Client: What is the target, and where is the site?

Consultant: It is a DUF3052 family protein from Armatimonadota, possibly just one domain of it. The site spans helices, strands and loops, mixing lysines and arginines with hydrophobic side chains.

Client: Here is the target sequence: MGLETVCRVRLNNEVSEGKAHCGDGELEFRGDFKVRWKWSELTSVSEEDGVLLAVRGGDKAEFHLGDAAAKWAHAIRNPKSRLDKLGLKPGQAYACWGEFDDSFASECAERAGSQAEEAPFDIVFVHLHTRDDLSKVSVARDRIQSNGAVWAVWAKGRKELNENDVRAYALANGLVDVKVASFSSMFSSLKLVIPVSKRQA

And the starting design, an 81-residue minibinder: SLSPEERERYLERRLEFFVRGHKALKKAGVNLSEEQYFESLYAFLNNPDFDYEGYSEDDGEPVSREEVSRLFEEFRRLFNQ

The two are predicted to dock like this:
């Protein structure tokens, strides 16, 4: 996932052609030498005349990307947040059902303000602890805008409730899954929507 | 925003992901009708992937039922391999 191309790279005094990748918070190159730098480690990133210059401490890497250099620089300067991946935007009405950590609550509040108190919602985030909680997905379905979403959130690695259980429940209950995302190191998530054929115009 | 070539690669990536996901569900015993697969694909392709680098609000062009029908033929081929 991300941007990828074959290009010439200069790492300090060494030059190589190879495959470069920019995505998932990392800038990577594989050729006669290897680069794998986190964007957070970069002291600077710039673009000029089709060359992306990335600096990490005392090391400089020049990626000769042509027209793509500006796009890569933009991606590094504007990393996608968790809420960008989940699709919560300013002005949307959202609700969080169940327990979510304070970090998530703060992120939501900064972007979209307080949770909405009344349906319909643009997004409902539903924390699922056990299989009995799956029915909350149907309740959320009934409370979203026809073009809205339910994000089901569950703990990774639990055998009693996994991704296929959530997907199977959703498909049996008038929803379709349209995106899988890691919610955090501990939780997975699945975006569920009402099929377009069943939405009001 | 995505160029036409980038949009084509984006849709191909989305289709591959959709195929992989539904193969896993079928292996787990979930059986859908052909109409259900089509409607799921339609909804999937008309829900933007904000994780895709270069995607923006301007890339939110609807994927028409005609475009989905063509992609669905490719789905059938890949899904049944």
């Amino acid at each position: 996932m991300g941007l990828e191309t074959v290009c010439r790279v200069r790492l300090n005094n060494e030059v190589s052609e190879g495959k470069a990748h920019c995505g998932d918070g990392e800038l990577e190159f594989r050729g006669d030498f290897k680069v794998r730098w986190k964007w957070s480690e970069l002291t600077s990133v710039s673009e000029e005349d089709g060359v992306l210059l990335a600096v990490r401490g005392g090391d400089k890497a020049e990626f000769h990307l042509g027209d793509a250099a500006a796009k890569w620089a933009h991606a590094i300067r504007n990393p996608k947040s968790r809420l960008d991946k989940l699709g919560l935007k300013p002005g949307q009405a959202y609700a969080c059902w169940g327990e979510f950590d304070d970090s998530f609550a703060s992120e939501c509040a900064e972007r979209a303000g307080s949770q909405a108190e009344e349906a319909p919602f643009d997004i409902v985030f539903v924390h699922l602890h056990t299989r009995d909680d799956l029915s909350k997905v149907s309740v959320a379905r009934d409370r979203i805008q026809s073009n809205g979403a339910v994000w089901a959130v569950w703990a990774k690695g639990r055998k009693e409730l996994n991704e296929n259980d959530v997907r199977a429940y959703a498909l049996a209950n008038g929803l379709v899954d349209v995106k899988v995302a890691s919610f955090s190191s501990m939780f997975s998530s699945l975006k569920l929507v009402i099929p377009v054929s069943k939405r009001q115009a | 925003s995505l160029s036409p070539e980038e949009r084509e690669r984006y849709l191909e990536r989305r289709l591959e992901f959709f195929v992989r996901g539904h193969k896993a569900l079928k292996k787990a015993g979930v059986n859908l009708s052909e109409e259900q697969y089509f409607e799921s694909l339609y909804a999937f392709l008309n829900n933007p992937d904000f994780d895709y680098e270069g995607y923006s609000e301007d890339d939110g062009e609807p994927v028409s039922r005609e475009e989905v029908s063509r992609l669905f033929e490719e789905f059938r081929r890949l899904f049944n391999q």

How should I read your answers?

Consultant: Every structure and every shift in binding is a computed prediction, with no measurement to confirm it. Each design is compared with the template, the best design so far, which is initially your starting sequence.

Client: What about Phe17→Ala together with Leu25→Met?

Consultant: Both sit in the binder's first helix, where Phe17 rests on target Val180 and Leu25 on target Asn164 and Arg167. The design ranks far lower, with no reliable placement on the target. Removing the ring may cost hydrophobic packing, but neither mutation can be blamed alone.

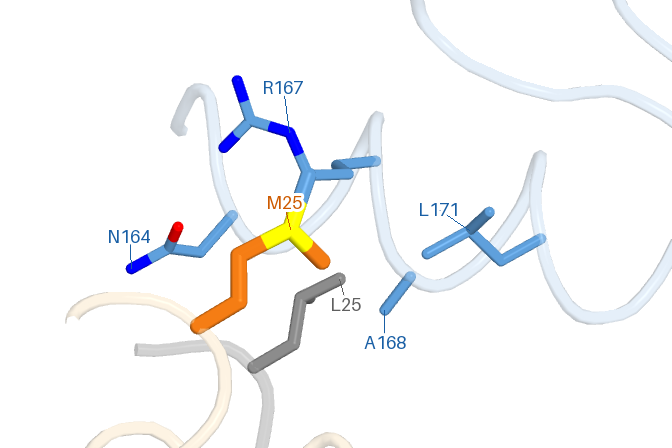
Leu25→Met near target Asn164, Arg167, Ala168 and Leu171, with the old side chain gray, the new one orange and target residues blue. The close-ups each come from a single predicted structure, whose polar contacts are dashed; the text follows the consensus of the predictions, so the two can differ.

Client: And Asn47→Leu?

Consultant: This binder loop residue lies against target Val178. The mutation is predicted to be severely damaging, leaving the binding mode uncertain. Leucine might seem a good partner for valine, but the position may need asparagine's polar amide.

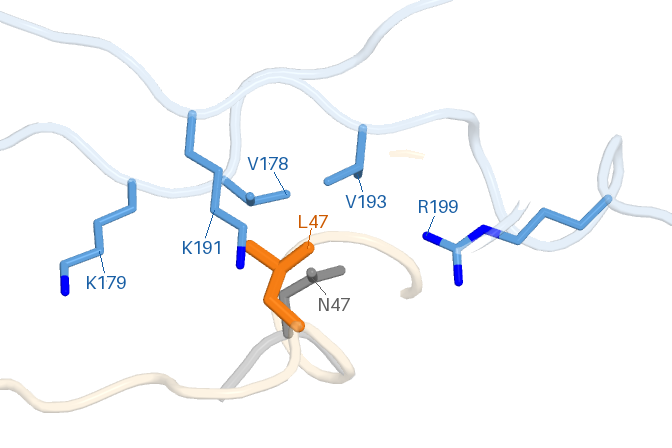
Asn47→Leu, superimposed near target Val178, Lys179 and Lys191.

Client: How does His22→Gln fare?

Consultant: His22, in the first helix, only grazes target Arg167 and Asp177. The design ranks much lower and has no dependable docked structure. Such faint contacts do not explain a loss that large.

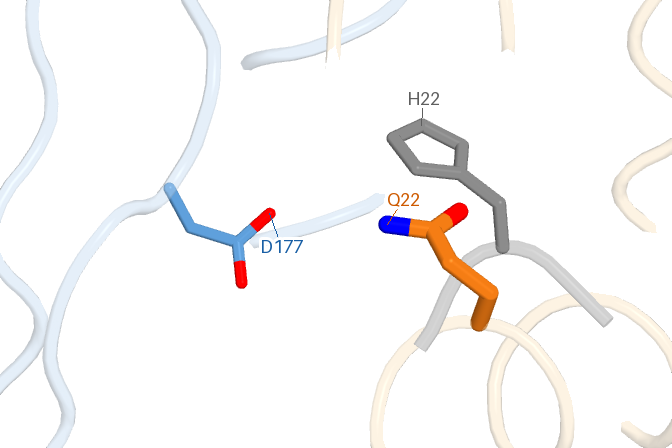
His22→Gln beside target Asp177.

Client: What does Asn47→Asp do?

Consultant: It gives the residue against target Val178 a negative charge with little change in shape. This is predicted to be very damaging, and no trustworthy complex emerges. Since leucine also fares badly, I infer that the position prefers a side chain both polar and neutral.

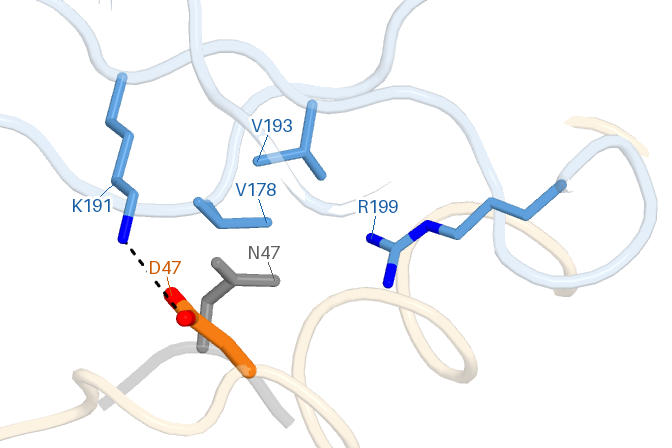
Asn47→Asp near target Val178, Lys191, Val193 and Arg199.

Client: What about Asp49→Val?

Consultant: Asp49, in the same loop, forms a salt bridge with target Lys179. The design ranks lower. Valine hardly reaches the lysine and the binder shifts, bringing its Leu32 onto target Leu171 but pulling its Asp51 off target Lys85. Losing acidity beside a basic patch is the likely cost.

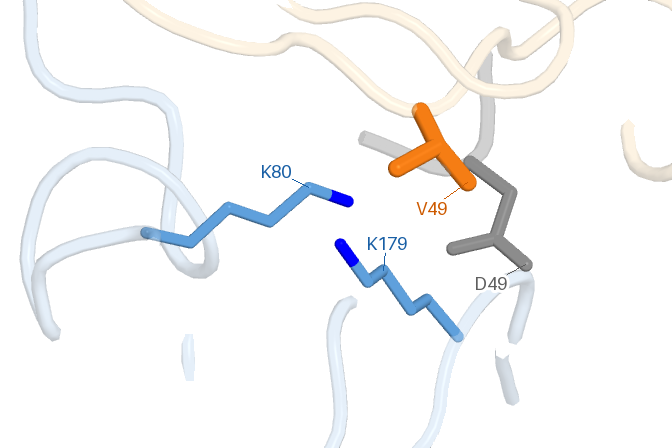
Asp49→Val near target Lys80 and Lys179.

Client: And Glu39→Arg?

Consultant: Glu39, in the binder's second helix, hydrogen-bonds to target Ser197. Reversing its charge is predicted to be highly damaging, with no credible docking. Arginine probably forfeits that bond and may be repelled by nearby target Lys198 and Arg199.

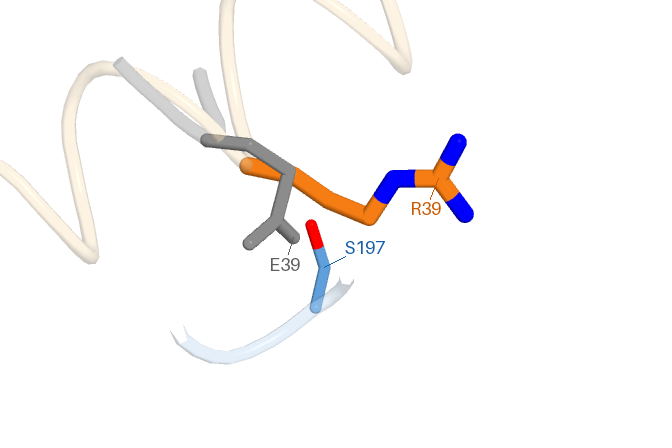
Glu39→Arg beside target Ser197.

Client: How about Tyr52→Ile?

Consultant: This loop tyrosine just brushes target Lys80. The mutation is predicted to be tolerated, without enough gain to replace the template. Isoleucine settles against target Met1, Gly2 and Leu3, while binder Phe17 leaves target Val180, so the changes may cancel.

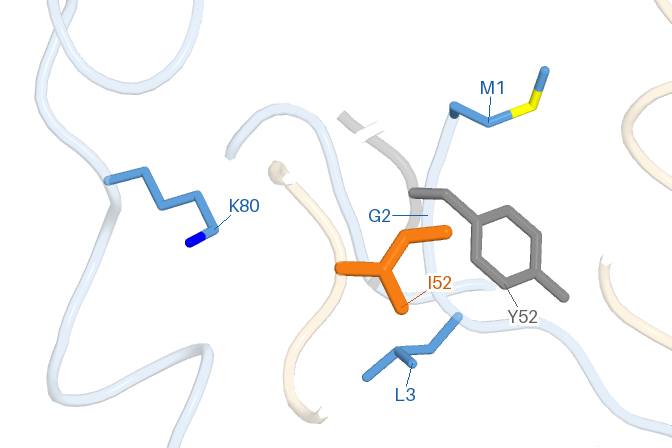
Tyr52→Ile near target Met1, Gly2, Leu3 and Lys80.

Client: What happens with Leu25→Val?

Consultant: It shortens the side chain resting on target Asn164 and Arg167. The design ranks about level, so the template stays. Valine keeps both contacts and adds target Ala168. Binder Val30 also meets Ala168, and binder His22 and Leu32 meet target Leu171, but Asp49 loses its salt bridge. A smaller hydrophobic residue apparently suffices here.

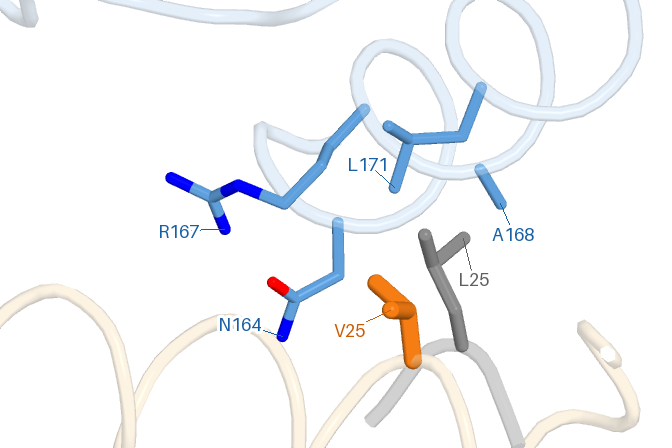
Leu25→Val near target Asn164, Arg167, Ala168 and Leu171.

Client: And Arg13→Leu?

Consultant: Arg13, in the first helix, makes only a glancing contact with target Met1. The design ranks far lower, and its position on the target is unresolved. That contact offers little explanation, though the arginine's charge could matter to the binder itself.

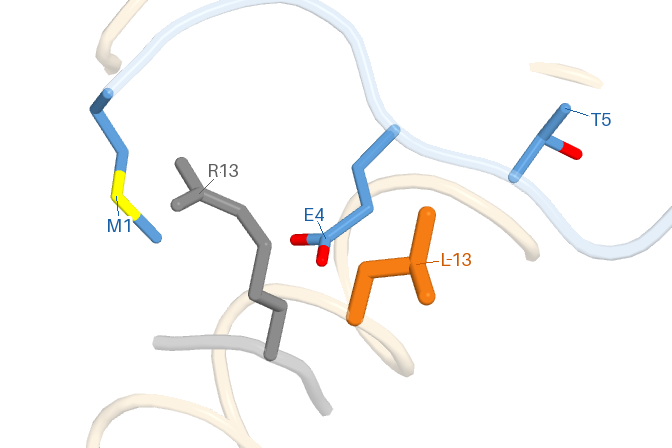
Arg13→Leu near target Met1, Glu4 and Thr5.

Client: What about Glu53→Asp?

Consultant: Glu53 is a loop residue lying against target Gly2 and Leu3. Shortening it is predicted to be advantageous, and this design becomes the template. Asp53 sits near target Asp24, a like charge, so its own contacts do not explain the gain. Elsewhere, binder Val30, Leu32 and Tyr55 now lean on target Ala168, Leu171 and Lys71, respectively. That packing may outweigh the loss of the binder's Phe17 contact and its Glu6 and Asp49 salt bridges.

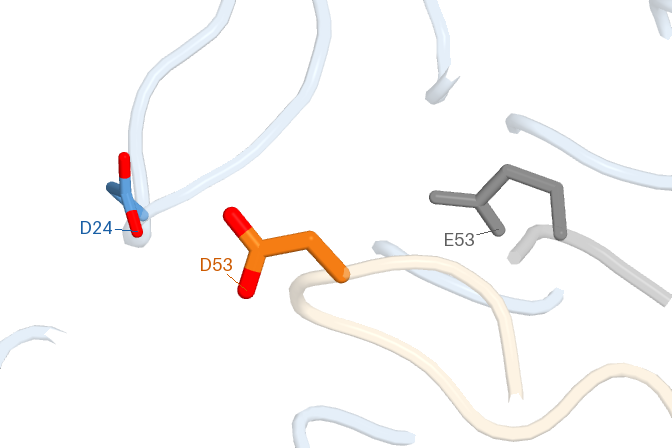
Glu53→Asp, superimposed beside target Asp24.

Client: How does Tyr42→Glu fare?

Consultant: Tyr42, in the second helix, covers target Val196. The design ranks higher and takes over as the template, keeping Asp53. Glutamate still touches Val196. Binder Glu39 trades its bond to target Ser197 for contact with Pro195 and a salt bridge with Lys198, and binder Gln36 hydrogen-bonds to the backbone of target Leu171, although Tyr55 leaves target Lys71. Extra negative charge plausibly suits this basic end of the target.

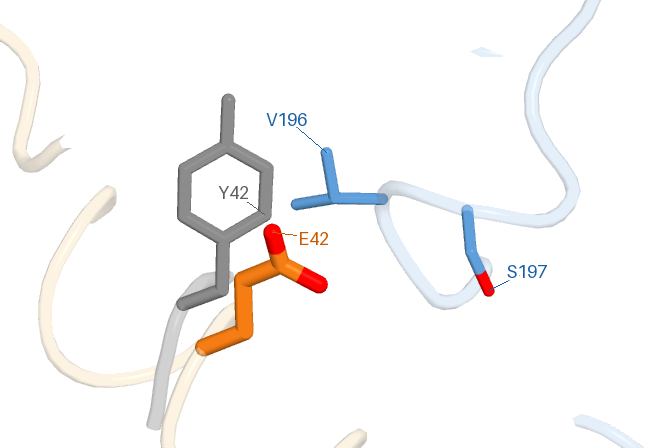
Tyr42→Glu near target Val196 and Ser197.

Client: And His22→Tyr?

Consultant: In this template, His22 has no stable contact with the target. The mutation is predicted to be tolerated, and the template is unchanged. Tyrosine hydrogen-bonds to target Asp177, perhaps offset by the absence of binder Asp49's salt bridge, which comes and goes between models. Given the glutamine result, a ring may matter here, though the templates differ.

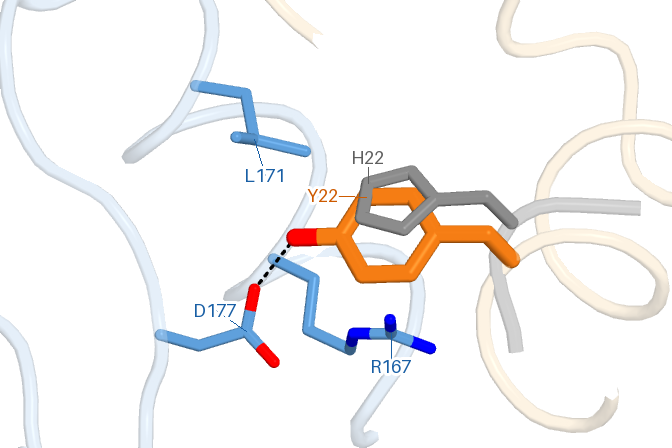
His22→Tyr near target Arg167, Leu171 and Asp177.

Client: What about Gln36→Tyr with Glu42→Thr?

Consultant: Both are in the second helix, Gln36 bonding to the backbone of target Leu171 and Glu42 touching target Val196. The pair ranks about the same and is not carried forward. The binder shifts, and Tyr36 nestles against target Leu171, Val176 and Pro195 while hydrogen-bonding to the Leu175 backbone. Thr42 has no lasting contact, and binder Glu39, Asp49 and Asp51 each lose a salt bridge. Better packing may balance poorer charge pairing, but the mutations cannot be judged separately.

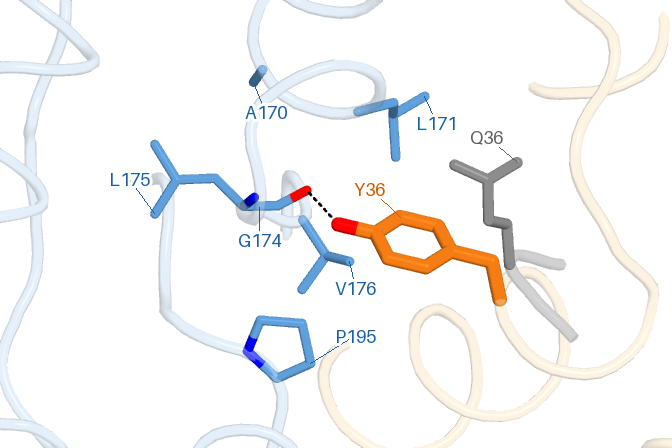
Gln36→Tyr near target Leu171, Leu175, Val176 and Pro195.

Client: And Gly21→Lys with Tyr52→Asp?

Consultant: In the template, Gly21 in the first helix makes no consistent contact, and Tyr52 lies on target Met1. Together the mutations are predicted to be advantageous, and both enter the template. Lys21 forms a salt bridge with target Asp177 and hydrogen-bonds to its backbone, despite lying against the like-charged Arg167. Asp52 meets target Gly23 and hydrogen-bonds to the Asp24 backbone. Binder Arg13 and Ala43 pick up target Met1 and Val176, and Glu39 regains target Ser197, while Gln36 loses its bond. The new polar links probably help, though neither mutation can take sole credit.

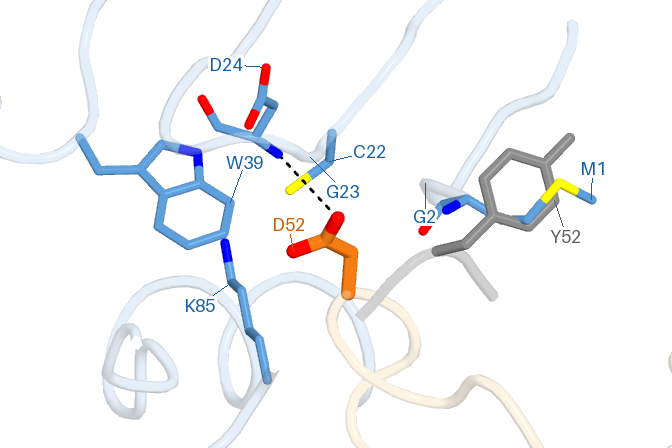
Tyr52→Asp, superimposed near target Met1, Gly23 and Asp24.

Client: What does Ser40→Ala do?

Consultant: Ser40, in the second helix, sits against target Val176. The ranking is essentially unchanged, so the template keeps serine. Alanine holds the same contact, suggesting the hydroxyl is dispensable. Binder Lys21 switches its salt bridge from target Asp177 to Glu163, and binder Glu6 pairs with target Lys71 again.

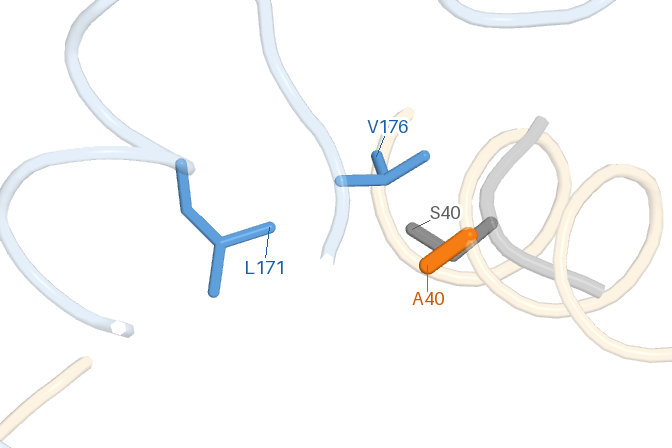
Ser40→Ala near target Leu171 and Val176.

Client: How about Asp51→Tyr?

Consultant: This loop aspartate lies against target Lys80 and Lys85 and forms a salt bridge with Lys179. The mutation is predicted to be damaging and is not kept. Tyrosine merely skims target Met1. Binder Asp49 gains a salt bridge with target Lys191, but Arg13 leaves target Met1 and Lys21 loses its packing and backbone bond with target Asp177. A compact acid probably suits this lysine cluster better than a bulky ring.

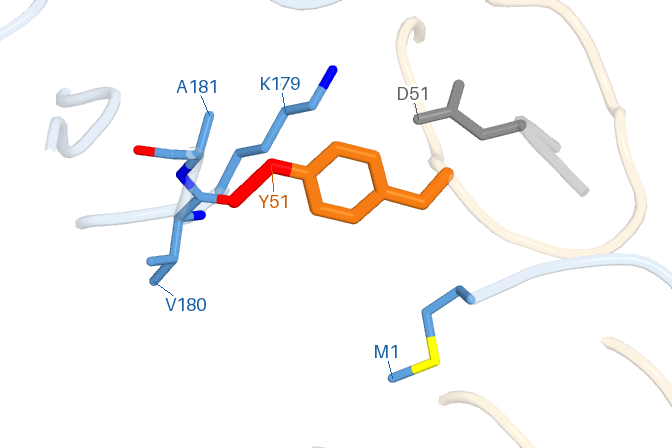
Asp51→Tyr, superimposed near target Met1, Lys179, Val180 and Ala181.

Client: Which design is best overall?

Consultant: The one combining Gly21→Lys, Tyr42→Glu, Tyr52→Asp and Glu53→Asp. It ranks far higher than the start, and its interface is predicted with confidence. Its sequence is: SLSPEERERYLERRLEFFVRKHKALKKAGVNLSEEQYFESLEAFLNNPDFDDDGYSEDDGEPVSREEVSRLFEEFRRLFNQ

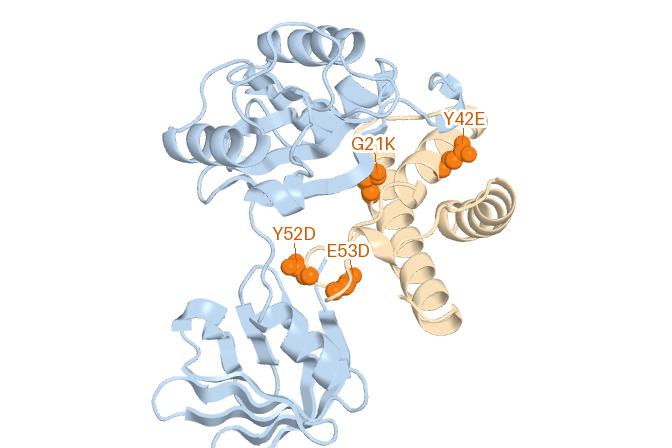
The whole final complex, with the target pale blue, the binder pale orange and side chains that differ from the start as orange spheres.

Client: So what does this target want from a binder?

Consultant: The predictions favor acids facing its lysines: binder Asp49 and Asp51 by target Lys179, and Glu39 by Lys198, with Glu42 alongside on Val196. Binder Glu57 also pairs with target Lys89 throughout the start and final models, though it is never varied. Binder position 47 favors neutral, polar asparagine, which in the final model touches target Val178 and hydrogen-bonds to Lys191. Aspartate is favored at 53, and lysine at 21 and aspartate at 52 are favored as a pair.

Hydrophobic packing completes the modelled interface: leucine or valine at binder position 25 against target Asn164 and Arg167, Val30 on Ala168, Leu32 on Leu171, small residues at 40 and 43 on Val176, and Phe44 on Val178.

The predictions argue against reversing the charge at binder position 39, trading the acids at 49 or 51 for hydrophobic residues, placing leucine or aspartate at 47, and combining Ala17 with Met25. They also disfavor leucine at 13 and glutamine at 22, so even a residue with little target contact may not be free to change.